# Side-chain replacements in a nanobody against FeoA

The target was ferrous iron transport protein A (FeoA).

Target sequence: MIKKLSELKSGEQGTLSSYGTGGDLELKRHLLGMGFIKGADIEVEKVAPLGDPMQIKVKGYSVCLRKEEARNIDVEV

Starting nanobody, numbered sequentially along the chain: QVQLQESGGGLVQPGSSLRLSCAASGFTFSSYSMAWVRQAPGKGPEWVSSIYYTGAATWYATSVKGRFSISRDNPSKTLYLQMNSLRPEDSAVYYCARSRPGGEPHDYDYRGQGTQVTVSS

Predicted structure:
């Protein structure tokens, strides 16, 4: 099942599937360089009270993304 | 001409909070991703946290996630690190670093002189 990363709730896990074609390309390059790549296991650790930003655990680090950016990332759940 | 000046360090007890600041000048601050790197005596540099140039994404080393928060204020050209629940192992000199545009992760072209954080047990 494929969802957008922005649709996941705290405690949900998945495998990064793909990046969408839109959005901030420099940010995507930065995320890829940190290992936020297709096949990476991710877990949503928390979502701020207003639903933005999201904190996501990846092997070796956590990343906080605004939901605007998370809408461009596909996750297999 | 690029200058990065850290401040806000000090000697604190375990469990305390500190807020570090980094004043930037000599470049277009809002065009650069920034990071905090720390170095304890006798150890190599350790990446702590990074922030994308717009603030749209932040990254945290596993050792500090949930305790530290990076932020930036582009109009005032200032980078921050809020450090909560400090532990003795957080003791280090903390450096503000500028990410090289188009570079690899953790590829920094400038860093400041650092501010000392000491957490005594």
């Amino acid at each position: 099942m494929i969802k957008k990363l922005s649709e996941l709730k705290s405690g949900e896990q998945g495998t990064l599937s793909s990046y969408g074609t839109g959005g901030d390309l420099e940010l995507k390059r930065h995320l890829l360089g940190m290992g936020f790549i297709k096949g990476a296991d991710i877990e949503v650790e928390k979502v701020a009270p207003l639903g933005d930003p999201m904190q996501i655990k990846v092997k070796g680090y956590s990343v906080c993304l605004r939901k605007e950016e998370a809408r461009n990332i596909d996750v297999e759940v | 001409q690029v200058q990065l000046q850290e401040s806000g360090g000090g000697l604190v007890q375990p469990g305390s909070s500190l807020r570090l600041s980094c004043a930037a000048s000599g470049f277009t601050f809002s065009s650069y991703s920034m990071a905090w790197v720390r170095q304890a005596p006798g150890k190599g540099p350790e990446w702590v946290s990074s922030i994308y140039y717009t603030g749209a994404a932040t990254w945290y080393a596993t050792s500090v996630k949930g305790r530290f928060s990076i932020s930036r204020d582009n109009p005032s050209k200032t980078l921050y690190l809020q450090m909560n629940s400090l532990r003795p192992e957080d003791s280090a000199v903390y450096y503000c670093a500028r990410s090289r545009p188009g570079g690899e992760p953790h590829d920094y072209d400038y860093r400041g002189q650092g501010t000392q954080v000491t957490v005594s047990s």

All structures and outcomes below are a model's predictions, and none was measured.

## 1. G55D

G55D, in the binder's CDR2, seemed to enhance predicted affinity greatly. Both the glycine and the new aspartate only grazed target R66, while binder T62 gained a hydrogen bond to the backbone of target Y61. A negative charge near an arginine may have helped, though these modest changes hardly explained so large a gain. This variant became the parent sequence.

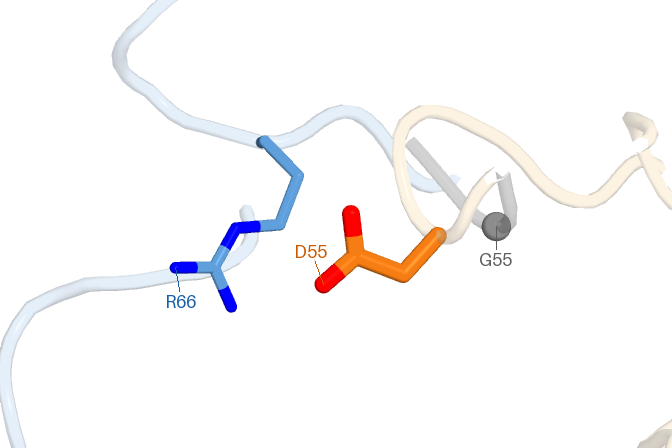
G55D beside target R66, with the old side chain in gray, the new one in orange and the target in blue. Here and below, any dashes link polar atoms that lie close in one sampled model; the description keeps to bonds found in a majority of the models.

## 2. W59I

The predicted binding verdict for W59I in CDR2: much worse. The tryptophan had rested against target L27, H30, L31 and M34 on a helix, and Y61 and V63 on a strand. With isoleucine, the model could not place the binder reliably. A short, branched side chain probably could not span this broad, mostly hydrophobic patch. The parent sequence kept W59.

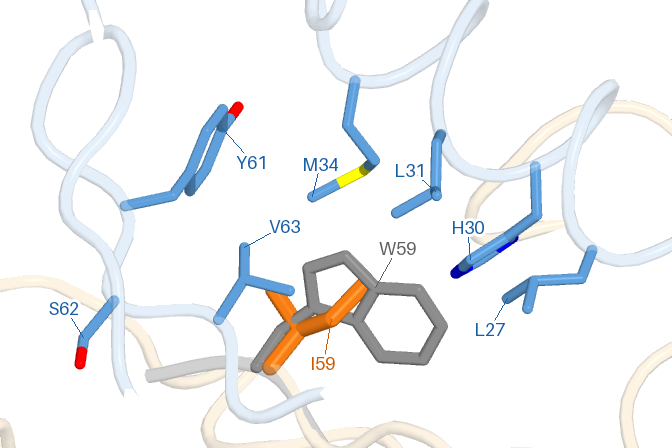
W59I with target L27, H30, L31, M34, Y61 and V63.

## 3. A57D

A57D, also in CDR2, came out as a large predicted loss. Alanine had made only slight contact with target L27, C64 and L65, and the variant gave no trustworthy model of the complex. Aspartate is larger and needs water or polar partners, so it may have been costly in these largely nonpolar surroundings. The alanine stayed.

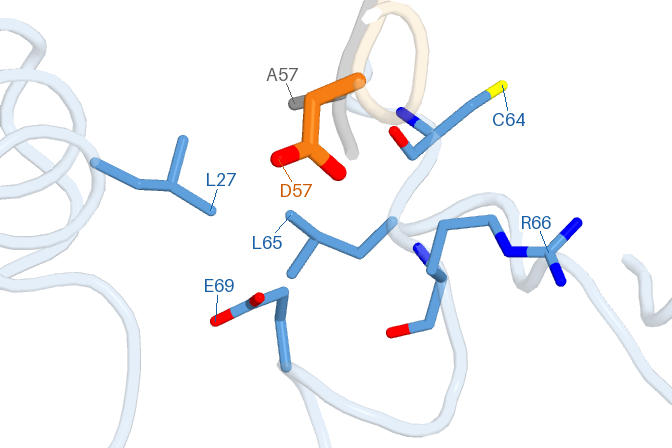
A57D laid onto the parent sequence's pose, with target L27, C64, L65, R66 and E69.

## 4. H106I

Next came H106I in CDR3, which sharply worsened modelled binding. The histidine had lain against target M34, but with isoleucine the binder's placement became uncertain. Hydrophobicity alone did not appear to be enough beside this methionine, and the flat ring of histidine may have mattered for the fit or for the loop's shape. H106 was retained.

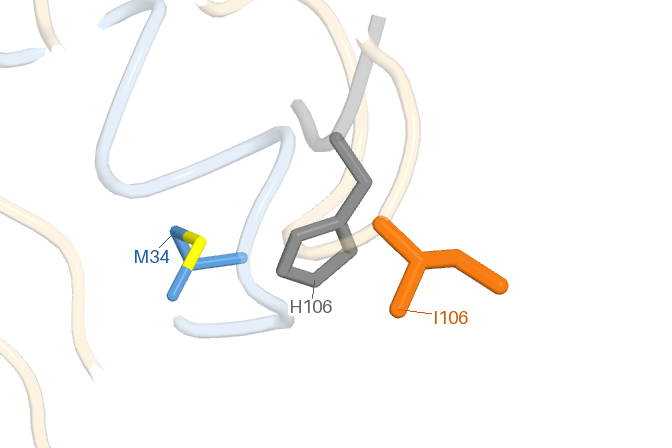
H106I next to target M34.

## 5. A57G

A57G appeared to diminish predicted affinity severely. It removed the methyl group from a residue that had brushed target L27, C64 and L65, and no dependable binding arrangement emerged. Glycine may have loosened CDR2 or left a small gap. Together with the aspartate result, this suggested a preference for a small nonpolar side chain, and the parent sequence was unchanged.

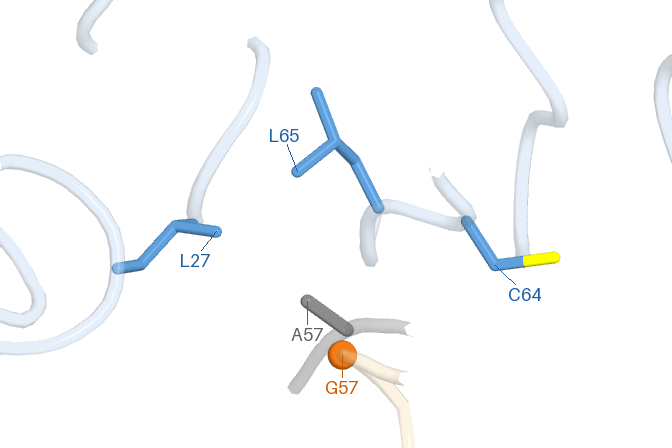
A57G with target L27, C64 and L65.

## 6. A56S

For A56S in CDR2, the computed verdict was weaker binding. Alanine and serine both made the same backbone-to-backbone hydrogen bond with target R66, so the contacts did not explain the decline. One possibility was that the added hydroxyl lost some water without finding a partner. The replacement was dropped.

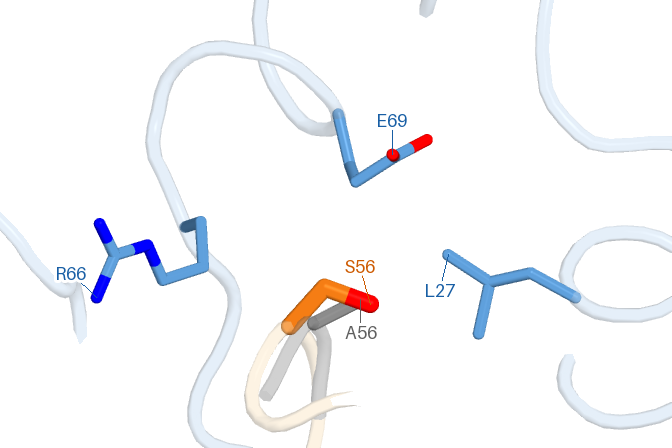
A56S near target L27, R66 and E69.

## 7. Y53K

Y53K in CDR2 registered as a predicted gain. Tyrosine had scarcely reached E26 on the target helix, whereas lysine settled against it and formed a salt bridge. A flexible, positive side chain suits a neighboring glutamate, but the benefit could also have come from removing an awkward aromatic ring. The parent sequence now carried Y53K/G55D.

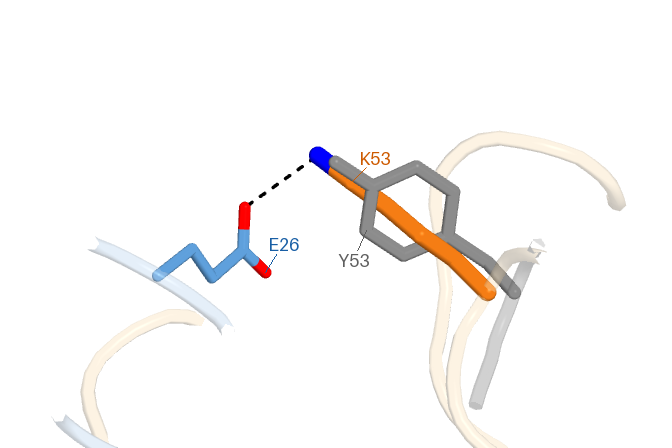
Y53K beside target E26.

## 8. W59Q

With W59Q, modelled binding worsened greatly. Glutamine hydrogen-bonded to target H30 and still met M34 and Y61, but gave up tryptophan's packing with L27, L31 and V63. Target H30 also gained a hydrogen bond from binder S33 and contact with binder Y52. These additions apparently could not make up for the lost hydrophobic coverage, and W59 stayed.

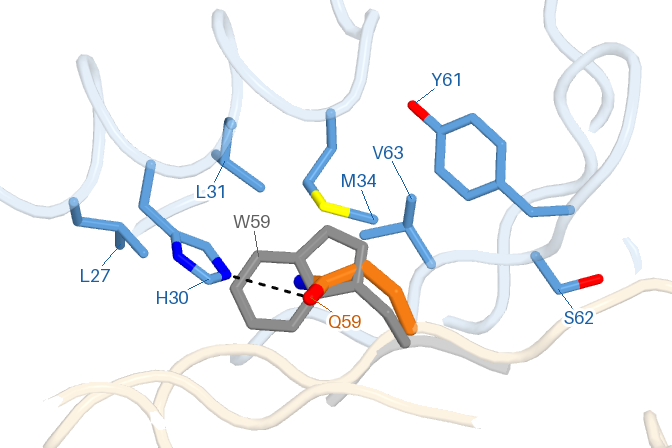
W59Q among target L27, H30, L31, M34, Y61 and V63.

## 9. Y52V

Y52V in CDR2 seemed to cut predicted affinity steeply. The tyrosine had lain along target D24, E26 and L27, with hydrogen bonds to D24 and to the backbone of L27. The valine variant yielded no convincing bound structure. Valine lacks both tyrosine's reach and its hydroxyl, which plausibly accounted for the loss. The parent sequence kept Y52.

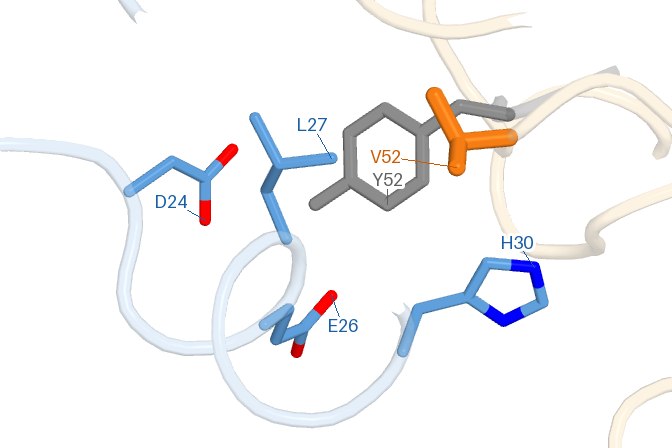
Y52V with target D24, E26, L27 and H30.

## 10. P105L

The predicted binding verdict for P105L in CDR3: improved. Proline had contacted target G33 and M34. Leucine kept M34 and exchanged G33 for H30, and binder Y52 also came to rest against that histidine. A longer nonpolar side chain probably covered this face of the helix better. The replacement was carried forward, making the parent sequence Y53K/G55D/P105L.

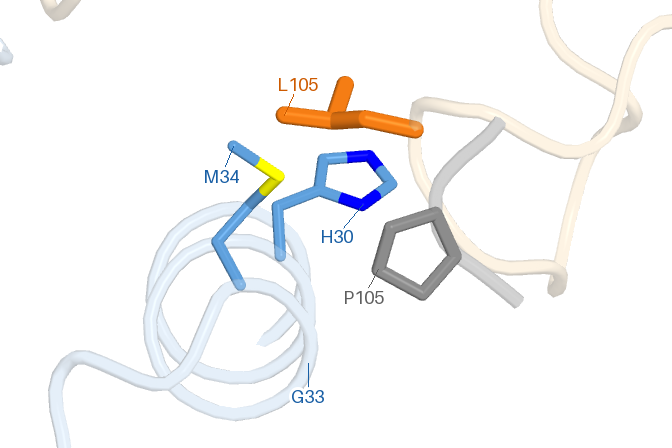
P105L beside target H30, G33 and M34.

## 11. L105R

L105R came out as a predicted loss. Where leucine had nestled against target H30 and M34, arginine only skimmed G33 and M34. Binder A56 also lost contact with target E69, and binder T62 lost its hydrogen bond to the backbone of target Y61. A charged side chain seemed a poor match for the surface around the methionine, and leucine remained.

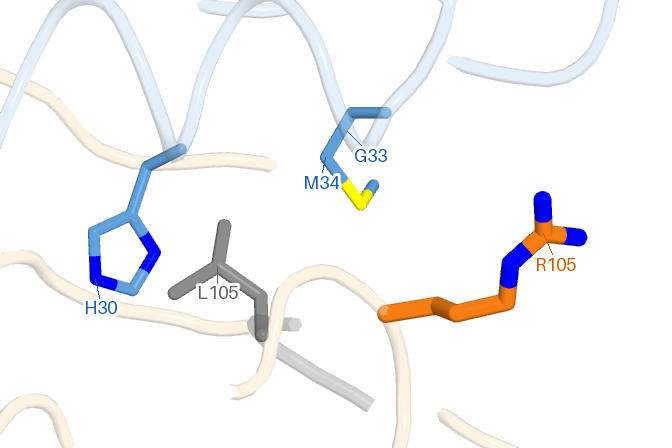
L105R with target H30, G33 and M34.

## 12. K53I

Then came K53I, which left modelled binding about the same. Isoleucine made only glancing contact with target E26, without lysine's packing or salt bridge. The ion pair therefore seemed to add little net benefit, and the earlier gain at this position may have owed more to removing tyrosine. The parent sequence kept K53.

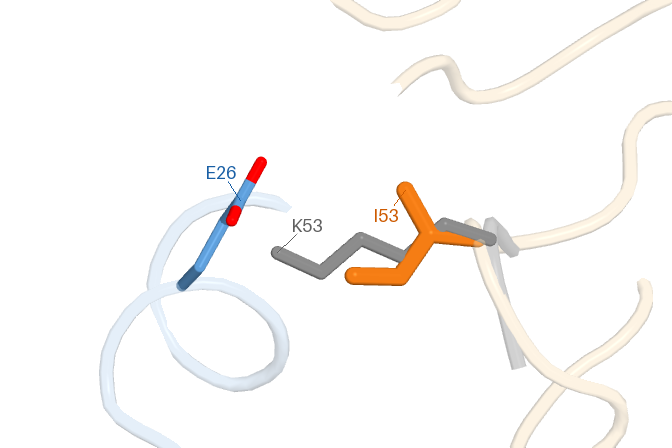
K53I next to target E26.

## 13. Y52W

Y52W appeared to reduce predicted affinity greatly. Tryptophan still hydrogen-bonded to target D24 and leaned on E26, L27 and H30, but lost the packing with D24 and the bond to the L27 backbone. Binder A57 gained contact with target L27, while binder W47, K53 and A56 lost their packing with target M34, E26 and E69, respectively. The larger ring may have nudged the surrounding interface out of place. Tyrosine stayed.

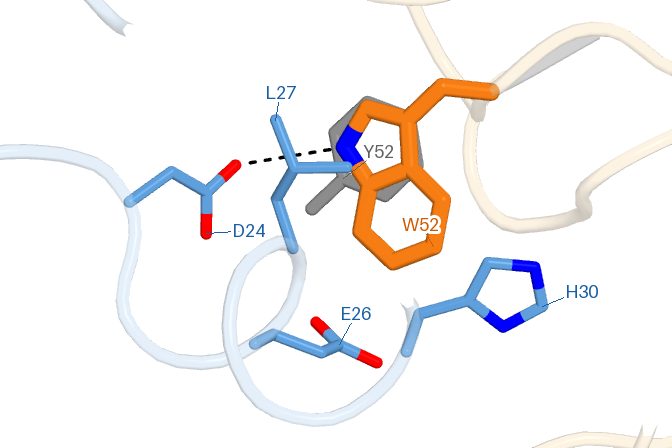
Y52W among target D24, E26, L27 and H30.

## 14. W59M

For W59M, the computed verdict was far weaker binding. Methionine reached target L31, M34 and V63, but not tryptophan's other partners, L27, H30 and Y61. Binder A56, L105 and H106 also lost their respective contacts with target E69, H30 and M34. A slim, flexible chain, although hydrophobic, apparently could not stand in for a broad, rigid ring. The replacement was not kept.

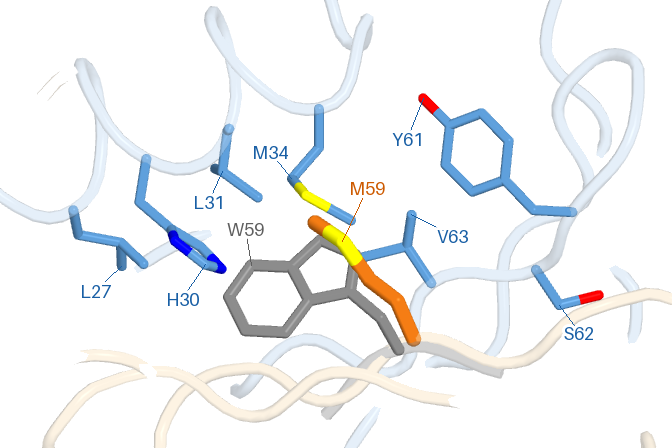
W59M with target L27, H30, L31, M34, Y61 and V63.

## 15. T58D

T58D in CDR2 registered as neutral for predicted binding. Both residues made a main-chain hydrogen bond with the backbone of target C64, an interaction that needs no particular side chain. The variant lost the packing of binder K53 against target E26, as well as a salt bridge that binder D55 by then made with target R66, with no evident net cost. The parent sequence retained T58.

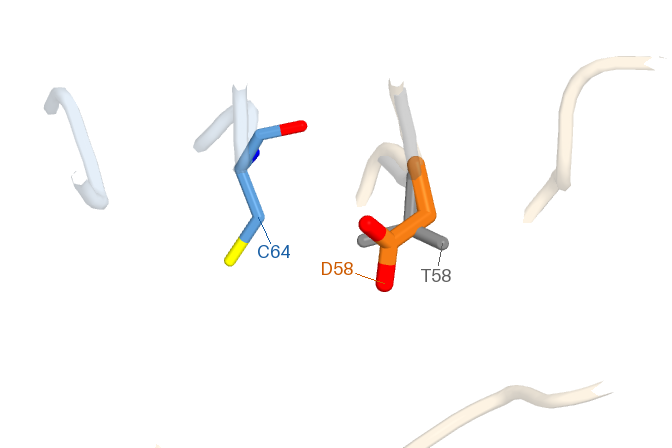
T58D beside target C64.

## 16. L105Q

With L105Q, modelled binding worsened. Glutamine held on to target M34 but lost leucine's contact with H30, and binder A56 no longer met target E69. As with arginine, a polar end group seemed less suited to this part of the helix than leucine's branched hydrocarbon. L105 stayed in place.

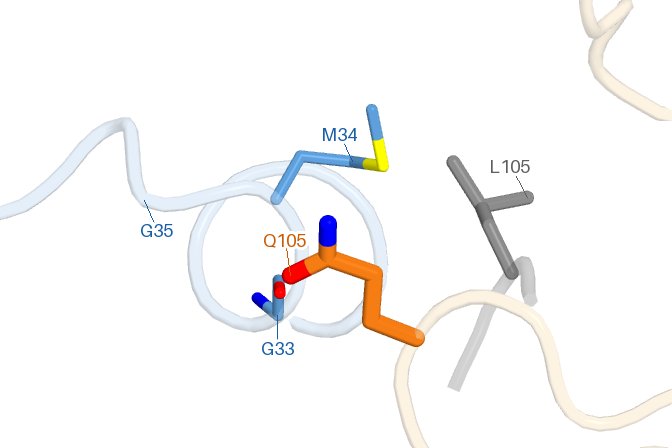
L105Q with target G33, M34 and G35, showing the old binder laid onto the new pose.

## 17. W59F

W59F seemed to diminish predicted affinity, though less severely than the other replacements at this position. Phenylalanine preserved contact with target L31, M34, Y61 and V63 but missed L27 and H30, and binder A56 lost contact with target E69. An aromatic ring probably did part of the job, with tryptophan's larger surface needed to cover the whole patch. W59 was retained.

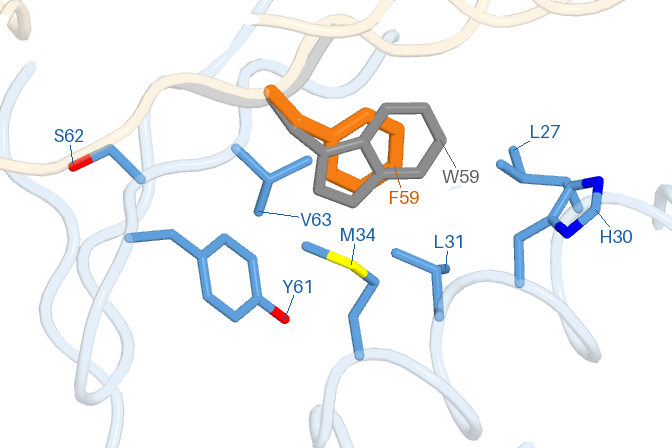
W59F among target L27, H30, L31, M34, Y61 and V63.

## 18. G102E

The predicted binding verdict for G102E in CDR3: steady. Glycine and glutamate each made only marginal contact with target R29, and no salt bridge appeared. An opposite charge nearby seemed to offer little at this edge of the interface, so the parent sequence stood.

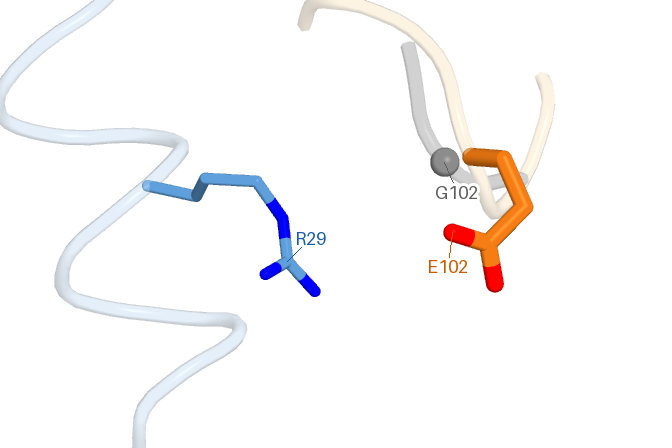
G102E near target R29.

## The best design

The best design in the series carried Y53K/G55D/P105L. It was predicted to bind far better than the starting nanobody, and its interface was modelled with confidence.

Final sequence: QVQLQESGGGLVQPGSSLRLSCAASGFTFSSYSMAWVRQAPGKGPEWVSSIYKTDAATWYATSVKGRFSISRDNPSKTLYLQMNSLRPEDSAVYYCARSRPGGELHDYDYRGQGTQVTVSS

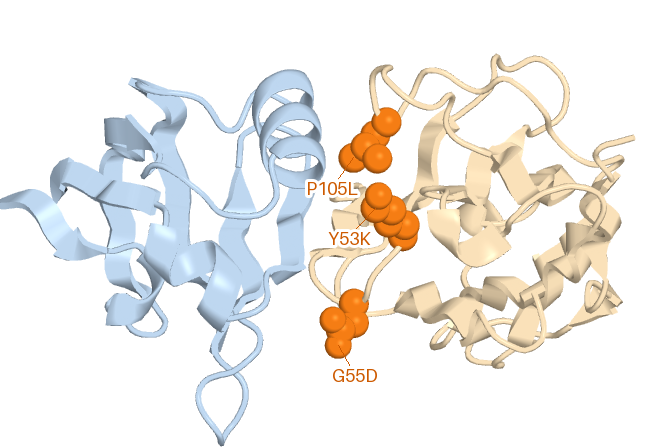
The whole final complex, with FeoA in pale blue, the binder in pale orange and the Y53K/G55D/P105L side chains as orange spheres.

## What FeoA wants from a binder

Above all, the predictions favored two aromatic residues in CDR2. Tryptophan at binder position 59 spanned the target's helix and strand, from L27, H30, L31 and M34 across to Y61 and V63. Tyrosine at 52 combined packing along the helix with hydrogen bonds to target D24 and the L27 backbone. Around target M34, the model preferred a nonpolar leucine at binder 105 and histidine over isoleucine at 106, with framework W47 adding further contact.

Backbone hydrogen bonds joined binder A56, T58 and Y60 to target R66, C64 and S62, respectively. Along this stretch the predictions favored small alanines at binder 56 and 57 and aspartate over glycine at 55, while 58 accepted threonine or aspartate. In the framework, binder T62 bonded to the backbone of target G60 and Y61, and binder K65 paired with target E45 while lying near the like-charged target K57, though neither position was varied.

Salt bridges alone were a poor guide to predicted affinity: isoleucine served about as well as lysine at binder 53, and glutamate at 102 made little difference. The predictions argued most clearly against shrinking W59, swapping Y52 for a smaller or bulkier residue, placing aspartate or glycine at 57, and putting a polar side chain at 56 or 105.